# Reshaping a nanobody against a bacterial dehydratase

We start with a 120-residue nanobody whose three CDR loops rest against the helices of its target, a putative bacterial pterin-4-alpha-carbinolamine dehydratase. All the structures and outcomes here are computed predictions, and none is measured in an assay.

The target: MPETLNPQQFNDLDNWDVDEKGQKISRSFKFKDFKEAWAFMSKCADYAEKMDHHPEWSNVYNKVEVTLTTHDAGGLTQKDLHLAQAMNSFSG

The starting nanobody: QVQLQESGGGLVQPGGSLRLSCAASGLSSEILSLSWYRQAPGKERELVATTFGEGGPTQYADSVKGRFTISRDNAKNTVSLQMNSLKPEDTAVYYCNLWAKRRGKVYHYWGQGTQVTVSS

The two are predicted to dock like this:
């Protein structure tokens, strides 16, 4: 079974919330306008495809809502942590 | 078989500088990211700096921002961490970390670590 991470392993991850069960992390990103939000999503999509690990996400105008989990592990894995770190880097 | 070898650690006085190096060998994969982590005695391992592919962004922990610089030499398959204005709080074992993709599979590698000690 894929090895899951506990919530404490996400303590240094800026601006992400761990859900009550420790199975998902989420973050809301806000940008100046739609073009900036879309540029962010495009960078993230490219990286997610390289990782073969994809977010659950939505966009309304300048806001992007992201949830990360590893479905076949039933929780959080190193891929969730790494993709979250990449998304933080692409947002700045 | 991928191997990571860190070097450049040592003992230094506060305010001094060190440059860490990490050489990756056996690499025939797409590199997704190269990072430095550190682990101080009694603490969890923490991210220090990451570089995300060619032309991608770099990221730094708040505690090292402005003092540390990560750089990558693709010709030599090395990543370096220039550490300036060192403080006793920077004392830790520093680890090189690699995420790579080969034939559709994603792999995660750690080096052996190099000790950095900042002491007056």
């Amino acid at each position: 079974m894929p090895e899951t991470l506990n919530p404490q392993q996400f303590n240094d991850l800026d601006n992400w919330d761990v859900d009550e069960k420790g199975q998902k992390i989420s973050r809301s990103f806000k940008f100046k306008d739609f073009k900036e939000a879309w540029a962010f999503m495009s960078k993230c999509a490219d990286y997610a495809e390289k990782m073969d690990h994809h977010p659950e996400w939505s966009n309304v105008y300048n806001k992007v809502e992201v949830t990360l989990t590893t479905h076949d592990a039933g929780g959080l894995t190193q891929k969730d942590l790494h993709l979250a770190q990449a998304m933080n880097s692409f947002s700045g | 078989q991928v191997q990571l070898q860190e070097s450049g650690g040592g003992l230094v006085q506060p305010g001094g500088s060190l440059r860490l190096s990490c050489a990756a060998s056996g690499l025939s994969s797409e590199i997704l990211s190269l990072s430095w982590y550190r682990q101080a005695p009694g603490k969890e391992r923490e991210l220090v700096a990451t570089t995300f592919g060619e032309g991608g962004p770099t990221q730094y922990a708040d505690s090292v921002k402005g003092r540390f610089t990560i750089s990558r030499d693709n010709a030599k398959n090395t990543v370096s961490l220039q550490m300036n204005s060192l403080k006793p709080e920077d004392t830790a074992v520093y680890y090189c970390n690699l995420w790579a993709k080969r034939r559709g599979k994603v792999y995660h590698y750690w080096g052996q670590g190099t000790q950095v000690t900042v002491s007056s």

Numbering runs sequentially along each chain, without an antibody scheme. CDR1 lies against the target's Tyr47, Lys50, Met51 and His82, while CDR2 covers Tyr47, Ala86, Ser89 and Phe90. In CDR3, the nanobody's Trp99 rests on the target's Met51, Gln78, Lys79 and His82. Each step mutates the best nanobody so far, the incumbent, and is compared with it.

## Step 1: E30P and L32D

In CDR1, Glu30 forms a salt bridge with the target's Lys50. Leu32 packs against the target's Tyr47, Lys50 and Met51, and its backbone hydrogen-bonds to Tyr47.

Computed against the incumbent, the outcome is strongly negative for binding. No reliable pose emerges. Losing the salt bridge could be responsible, as could pushing a charge into a greasy patch.

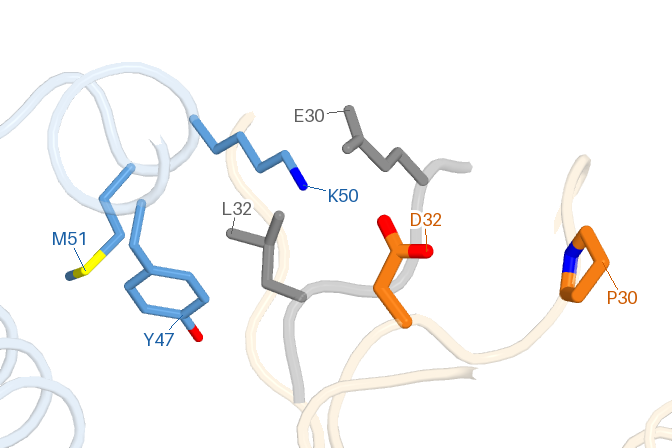
E30P and L32D overlaid on the earlier pose near Tyr47, Lys50 and Met51, with old side chains gray, new ones orange and target residues blue. Each close-up shows one of several predicted models, with close polar atoms joined by dashes; the description keeps to bonds found in a majority of the models.

## Step 2: F52L and K101R

Phe52 in CDR2 touches the target's Tyr47, Ala86 and Ser89. Lys101 in CDR3 leans on the target's Lys50 and hydrogen-bonds to the backbone of Glu49 and Lys50.

Under this variant, the predicted interaction is essentially unaffected, so the incumbent stays. Leucine keeps the packing and adds the target's Phe90, while arginine repeats lysine's contacts. Both mutations preserve the original chemistry, which probably explains the tie.

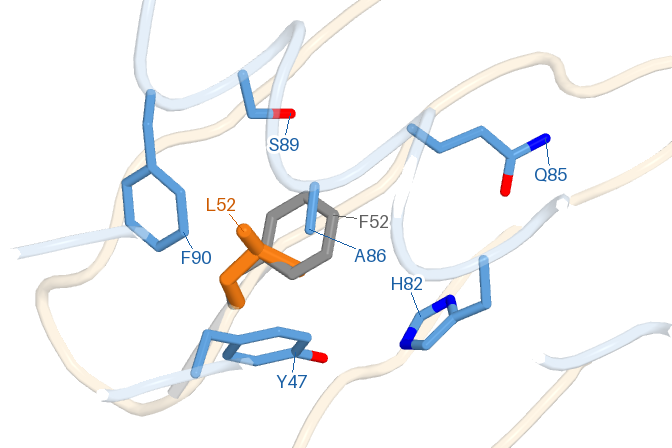
F52L near target residues Tyr47, Ala86, Ser89 and Phe90.

## Step 3: L32D and F52L

Nanobody residues Leu32 and Phe52 both touch the target's Tyr47, from CDR1 and CDR2 respectively.

Predicted affinity goes sharply down, and the model cannot settle on a pose. Since F52L was tolerated a moment ago, suspicion falls on the aspartate, which is costly to strip of water.

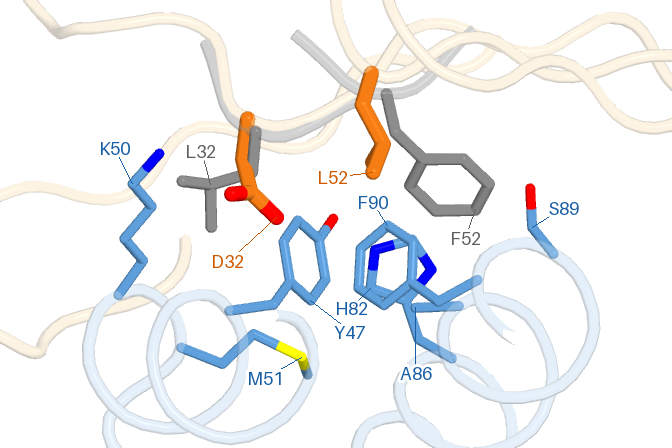
L32D and F52L overlaid on the earlier pose near target residues Tyr47, Met51 and Ser89.

## Step 4: L32K and S33T

Leu32 sits on the target's Tyr47, Lys50 and Met51, and neighbouring Ser33 hydrogen-bonds to the target's His82.

For this pair, predicted binding is far lower, with no dependable pose. A positive charge beside the target's Lys50 seems no more welcome than a negative one, though threonine's extra methyl may contribute.

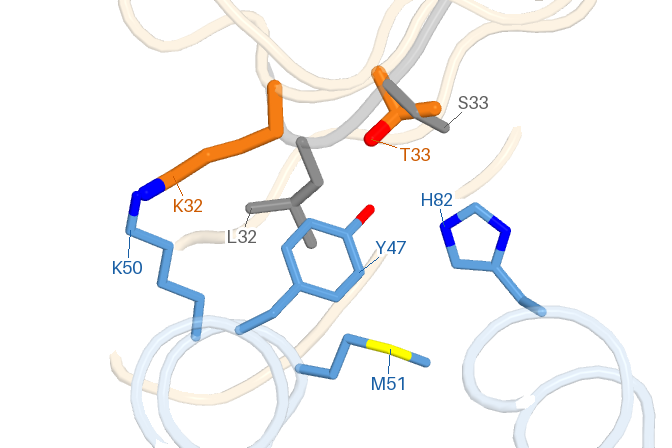
L32K and S33T overlaid on the earlier pose near target residues Tyr47, Lys50 and His82.

## Step 5: S33G and K101R

Ser33 offers its hydroxyl to the target's His82, while Lys101 reaches the backbone of the target's Glu49 and Lys50.

In the model, this variant behaves as an improved binder and becomes the incumbent. Arginine keeps those bonds, and glycine only grazes the target's Tyr47 and His82. In the framework, Tyr37 now meets the target's Gln78 and Leu81, and Glu44 hydrogen-bonds to the target's Asn6. Removing a side chain may let the nanobody settle differently, but neither mutation is tested alone.

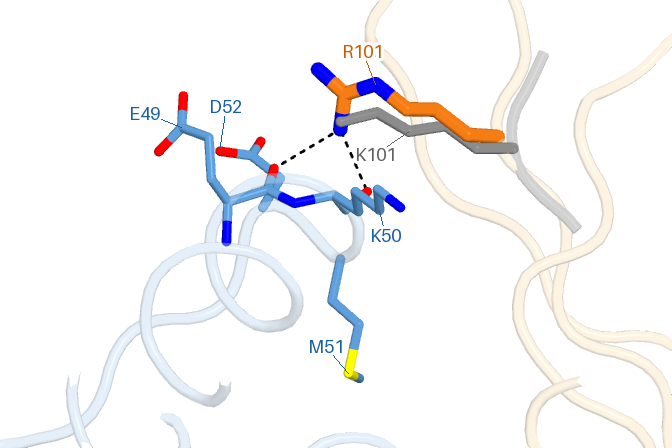
K101R near target residues Glu49, Lys50 and Met51.

## Step 6: G33R and Q59N

Gly33 skims the target's Tyr47 and His82, and Gln59 in CDR2 now rests against the target's Gln85.

The computed outcome is heavily negative relative to the incumbent, and the pose becomes uncertain. Arginine may be too bulky here, or the shorter asparagine may fall short of its partner.

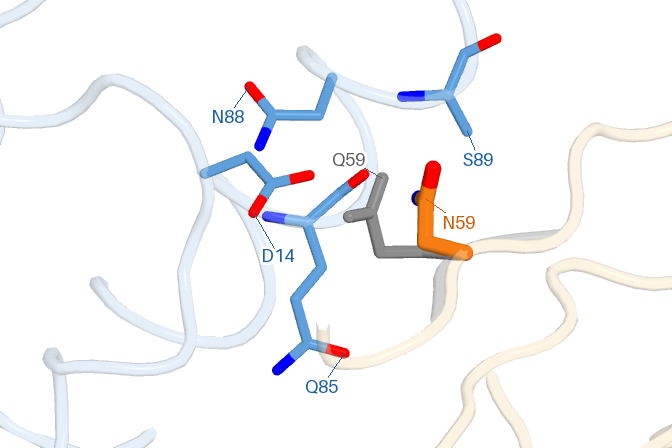
Q59N overlaid on the earlier pose near target residues Gln85, Asn88 and Ser89.

## Step 7: G55F and Q59H

Gly55 in CDR2 has no stable contact with the target, while Gln59 touches the target's Gln85.

With these mutations, the interaction is predicted to be disfavoured. Neither new side chain finds a steady partner. The nanobody's Tyr37 and Thr50 lose hydrogen bonds to Gln85, and its Ala61 leaves the target's Asp12, suggesting that this side of the interface loosens.

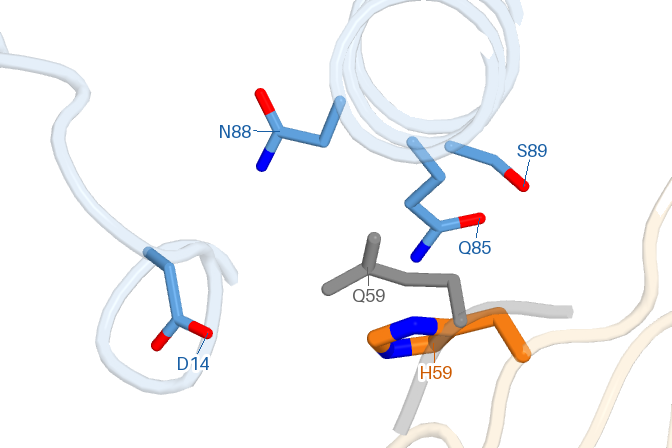
Q59H near target residues Gln85, Asn88 and Ser89.

## Step 8: F52L and Q59L

In the incumbent, Phe52 spans the target's Tyr47, His82, Gln85, Ala86 and Ser89, and Gln59 also touches Gln85.

Here predicted affinity drops steeply, with no trustworthy pose. Leucine at 59 cannot hydrogen-bond to its polar surroundings. Phe52 also covers more ground than in step 2, so shrinking it may now cost more.

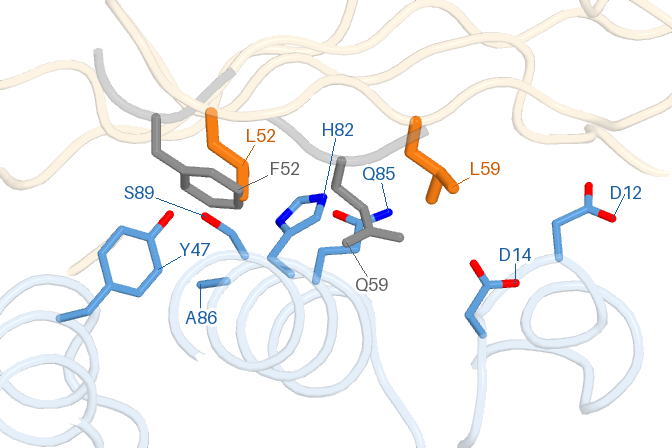
F52L and Q59L near target residues Tyr47, His82, Gln85 and Ser89.

## Step 9: Q59H and H108Q

Gln59 lies against the target's Gln85, and His108 in CDR3 against the target's Gln78.

For this pair, predicted binding is much higher, and we have a new incumbent. His59 packs against the target's Gln85 and Asn88 and hydrogen-bonds to Asn88. Gln108 stays on Gln78, although Arg101 loses its bond to the target's Glu49. A polar ring plausibly suits those amides, but the same histidine found no partner in step 7, so context matters and we cannot divide the credit.

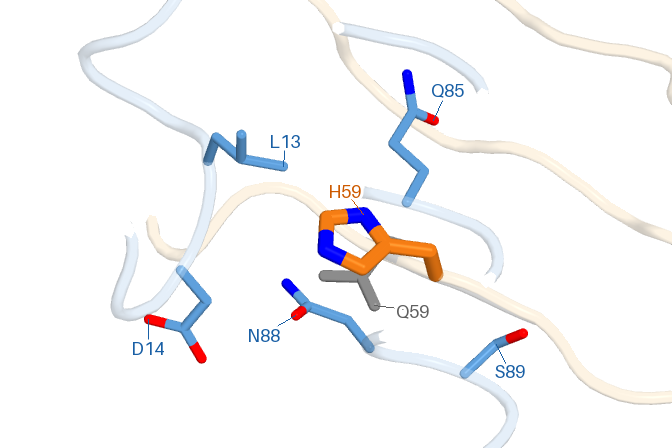
Q59H near target residues Gln85, Asn88 and Ser89.

## Step 10: L34M and G55F

Neither Leu34 in CDR1 nor Gly55 in CDR2 holds a lasting contact with the target.

The variant is modelled as a binder about equivalent to the incumbent, which stays. Arg101 regains its bond to the target's Glu49, but neither new side chain engages, which probably explains the lack of change.

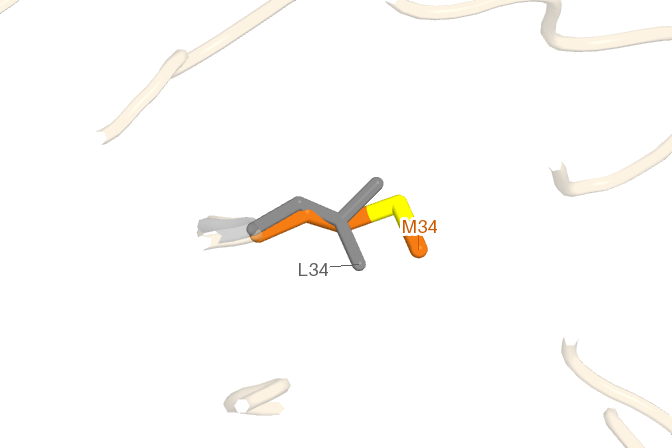
L34M, with no target residue near enough to draw.

## Step 11: G55F and Y107D

Gly55 and CDR3's Tyr107 both lack a steady partner on the target.

Against the incumbent, the computed outcome is strongly negative. The replacements make no stable contact either, yet the nanobody's Trp99, Arg101 and Glu44 lose their packing on the target's Met51, Lys50 and Asn6, respectively. With G55F tolerated in step 10, we might infer that Tyr107 supports CDR3's shape.

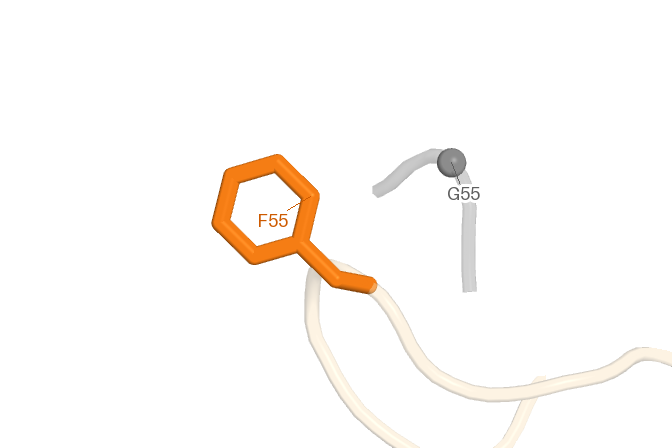
G55F, with the old binder overlaid on the new pose and no target residue near enough to draw.

## Step 12: G55F and R102V

Like Gly55, Arg102 in CDR3 makes no consistent contact with the target.

Under this variant, the predicted interaction is strongly disfavoured. Both new residues stay unengaged. The backbone bond to the target's Tyr47 shifts from Leu32 to Gly33, and Tyr37 leaves the target's Gln78 and Leu81. The binder seems to shift, though the contacts do not tell us why.

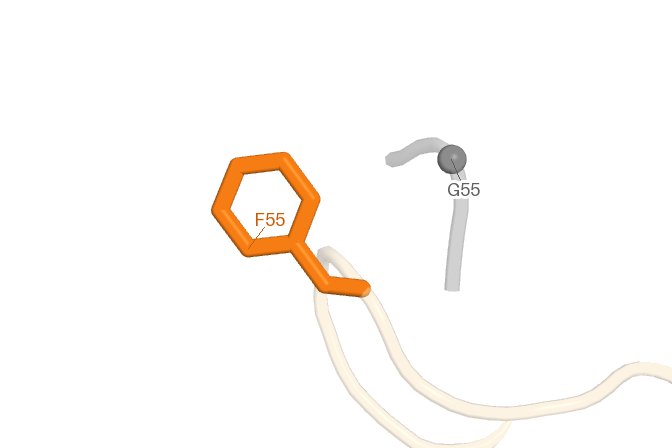
G55F, shown with the old binder laid over the new pose and no target residue in range.

## Step 13: G55F and P57G

Gly55 has no steady partner, while nearby Pro57 packs against the target's Ser89 and Phe90.

Predicted affinity goes up, and this variant becomes the incumbent. Phe55 now nestles against the target's Asp46, Tyr47, Lys50 and Phe90, with a backbone hydrogen bond to Lys43. Gly57 merely brushes Ser89, but Thr58's backbone now bonds to it. Because Phe55 never engaged with Pro57 present, glycine probably frees the loop to deliver the ring.

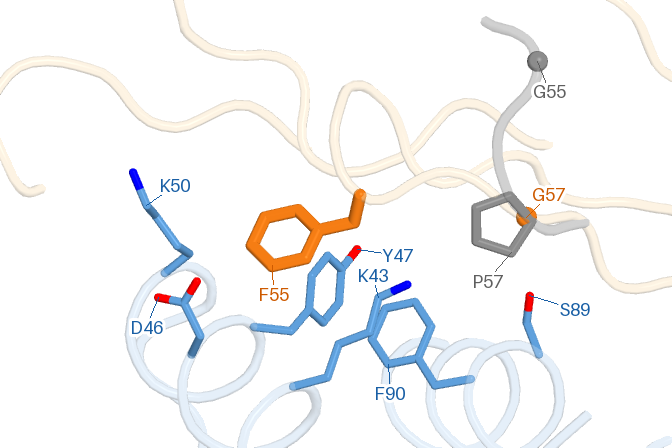
G55F and P57G near target residues Lys43, Tyr47, Lys50 and Phe90, with the old binder overlaid on the new pose.

## Step 14: L32M and G57E

Leu32 still sits on the target's Tyr47, Lys50 and Met51, and Gly57 hardly reaches the target's Ser89.

For these mutations, predicted binding is far lower. Yet methionine keeps leucine's contacts, and Glu57 gains a salt bridge to the target's Lys43 and packing on Phe90. Elsewhere, Tyr37 leaves the target's Gln78 and Leu81, and Glu30 stops packing on Lys50. The local gain may come at the expense of the overall fit.

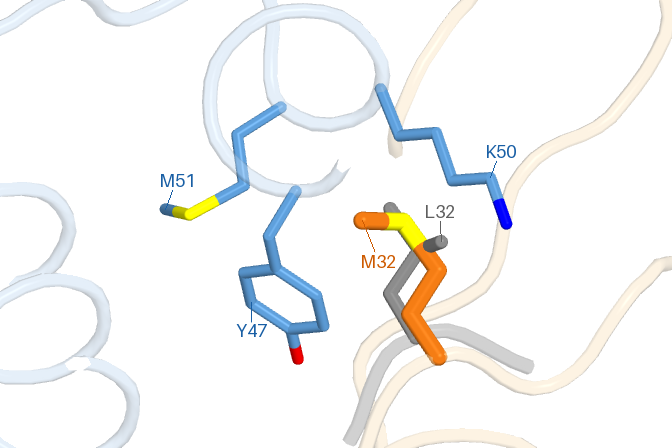
L32M near target residues Tyr47, Lys50 and Met51.

## Step 15: S35A and T58G

Ser35 in CDR1 lightly touches the target's His82, and Thr58 bonds through its backbone to the target's Ser89.

This variant behaves in the model as a badly compromised binder. Gly58 keeps the bond, but Ala35 has no steady contact, and the framework's Leu47 comes away from the target's Asp12, Leu13 and Leu81. A second glycine beside Gly57 may leave CDR2 too floppy.

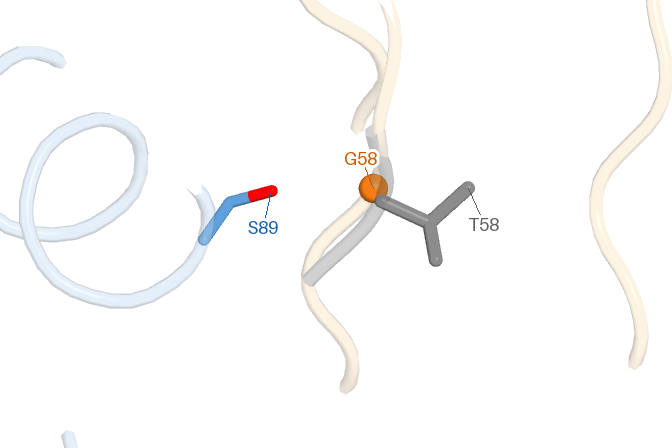
T58G near target residue Ser89.

## Step 16: E30R and G56L

Glu30 packs against the target's Lys50 and pairs with its charge. Gly56 skirts the target's Ser89 and Phe90.

The computed comparison with the incumbent is strongly negative for binding. Leu56 gains packing on Phe90 and a backbone bond to Ser89, but Arg30 finds no partner and the nanobody's Leu47 again loses its packing. Placing a positive charge opposite Lys50 is a plausible cause.

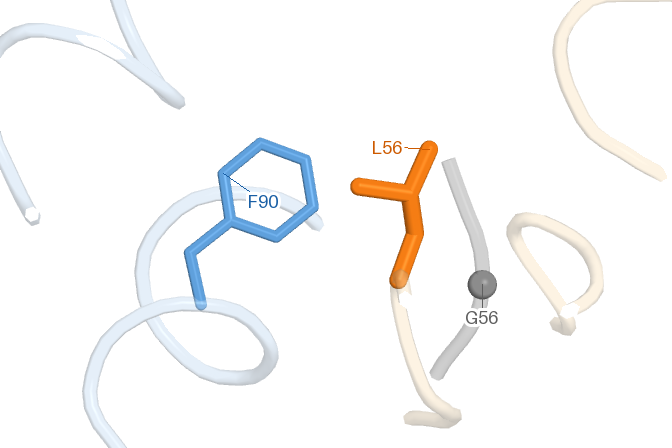
G56L near target residue Phe90.

## Step 17: L32K and F55L

Leu32 and Phe55 share the target's Tyr47 and Lys50, with Phe55 also reaching Lys43, Asp46 and Phe90.

Under this pair, the interaction is predicted to be heavily disfavoured, and no convincing pose remains. Every variant with a charge at 32 has ended this way, so we learn little about leucine at 55.

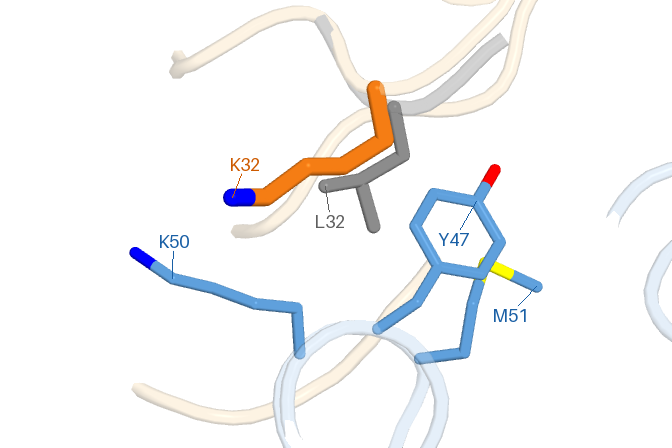
L32K overlaid on the earlier pose near target residues Tyr47, Lys50 and Met51.

## Step 18: E30D and G33S

Glu30 holds its salt bridge to the target's Lys50, and Gly33 grazes the target's Tyr47 and His82.

Predicted affinity falls sharply. Asp30 loses Lys50, presumably because it is too short. Ser33 recovers its bond to His82, but the Tyr37 and Glu44 contacts gained in step 5 disappear, consistent with glycine helping the framework settle.

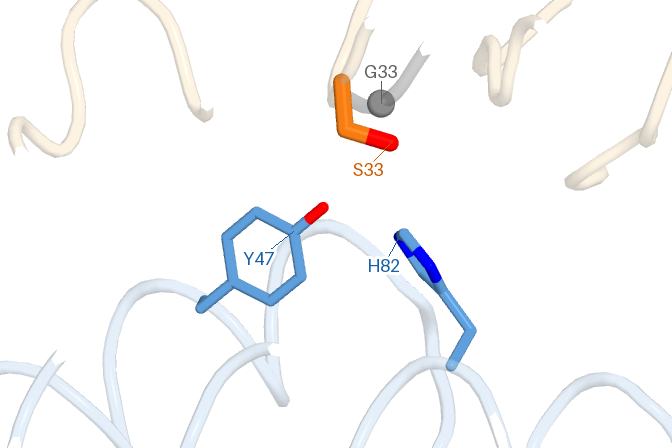
G33S near target residues Tyr47 and His82.

## The resulting design

The best design is the one from step 13, carrying S33G, G55F, P57G, Q59H, K101R and H108Q. It is predicted to bind far better than the start, with a confidently modelled interface.

Its sequence: QVQLQESGGGLVQPGGSLRLSCAASGLSSEILGLSWYRQAPGKERELVATTFGEFGGTHYADSVKGRFTISRDNAKNTVSLQMNSLKPEDTAVYYCNLWARRRGKVYQYWGQGTQVTVSS

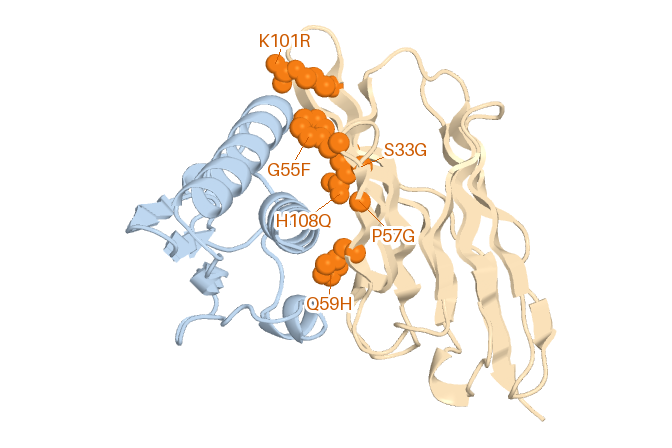
The final complex, with the target pale blue, the binder pale orange and side chains that differ from the start as orange spheres.

## What this target wants

The predictions favour hydrophobic cover around the target's Tyr47, Met51 and Phe90, supplied by the nanobody's Leu32, Phe52, Phe55 and Trp99. They favour glycine at 57, apparently to position Phe55, and glycine at 33 opposite the target's His82.

Around that core, they favour polar side chains with the right reach: Glu30 for the target's Lys50, Arg101 for the backbone there, His59 for Asn88 and Gln108 for Gln78. The framework matters too, with Tyr37 and Leu47 meeting the target's Leu81 and Gln85.

They argue against charge at 32, bulk at 33, shortening or reversing Glu30, and casually replacing Arg102 or Tyr107, which seem to matter without steadily touching the target. These are inferences from paired mutations, but one pattern recurs: variants that gain a local contact while loosening the framework's hold are predicted to bind worse.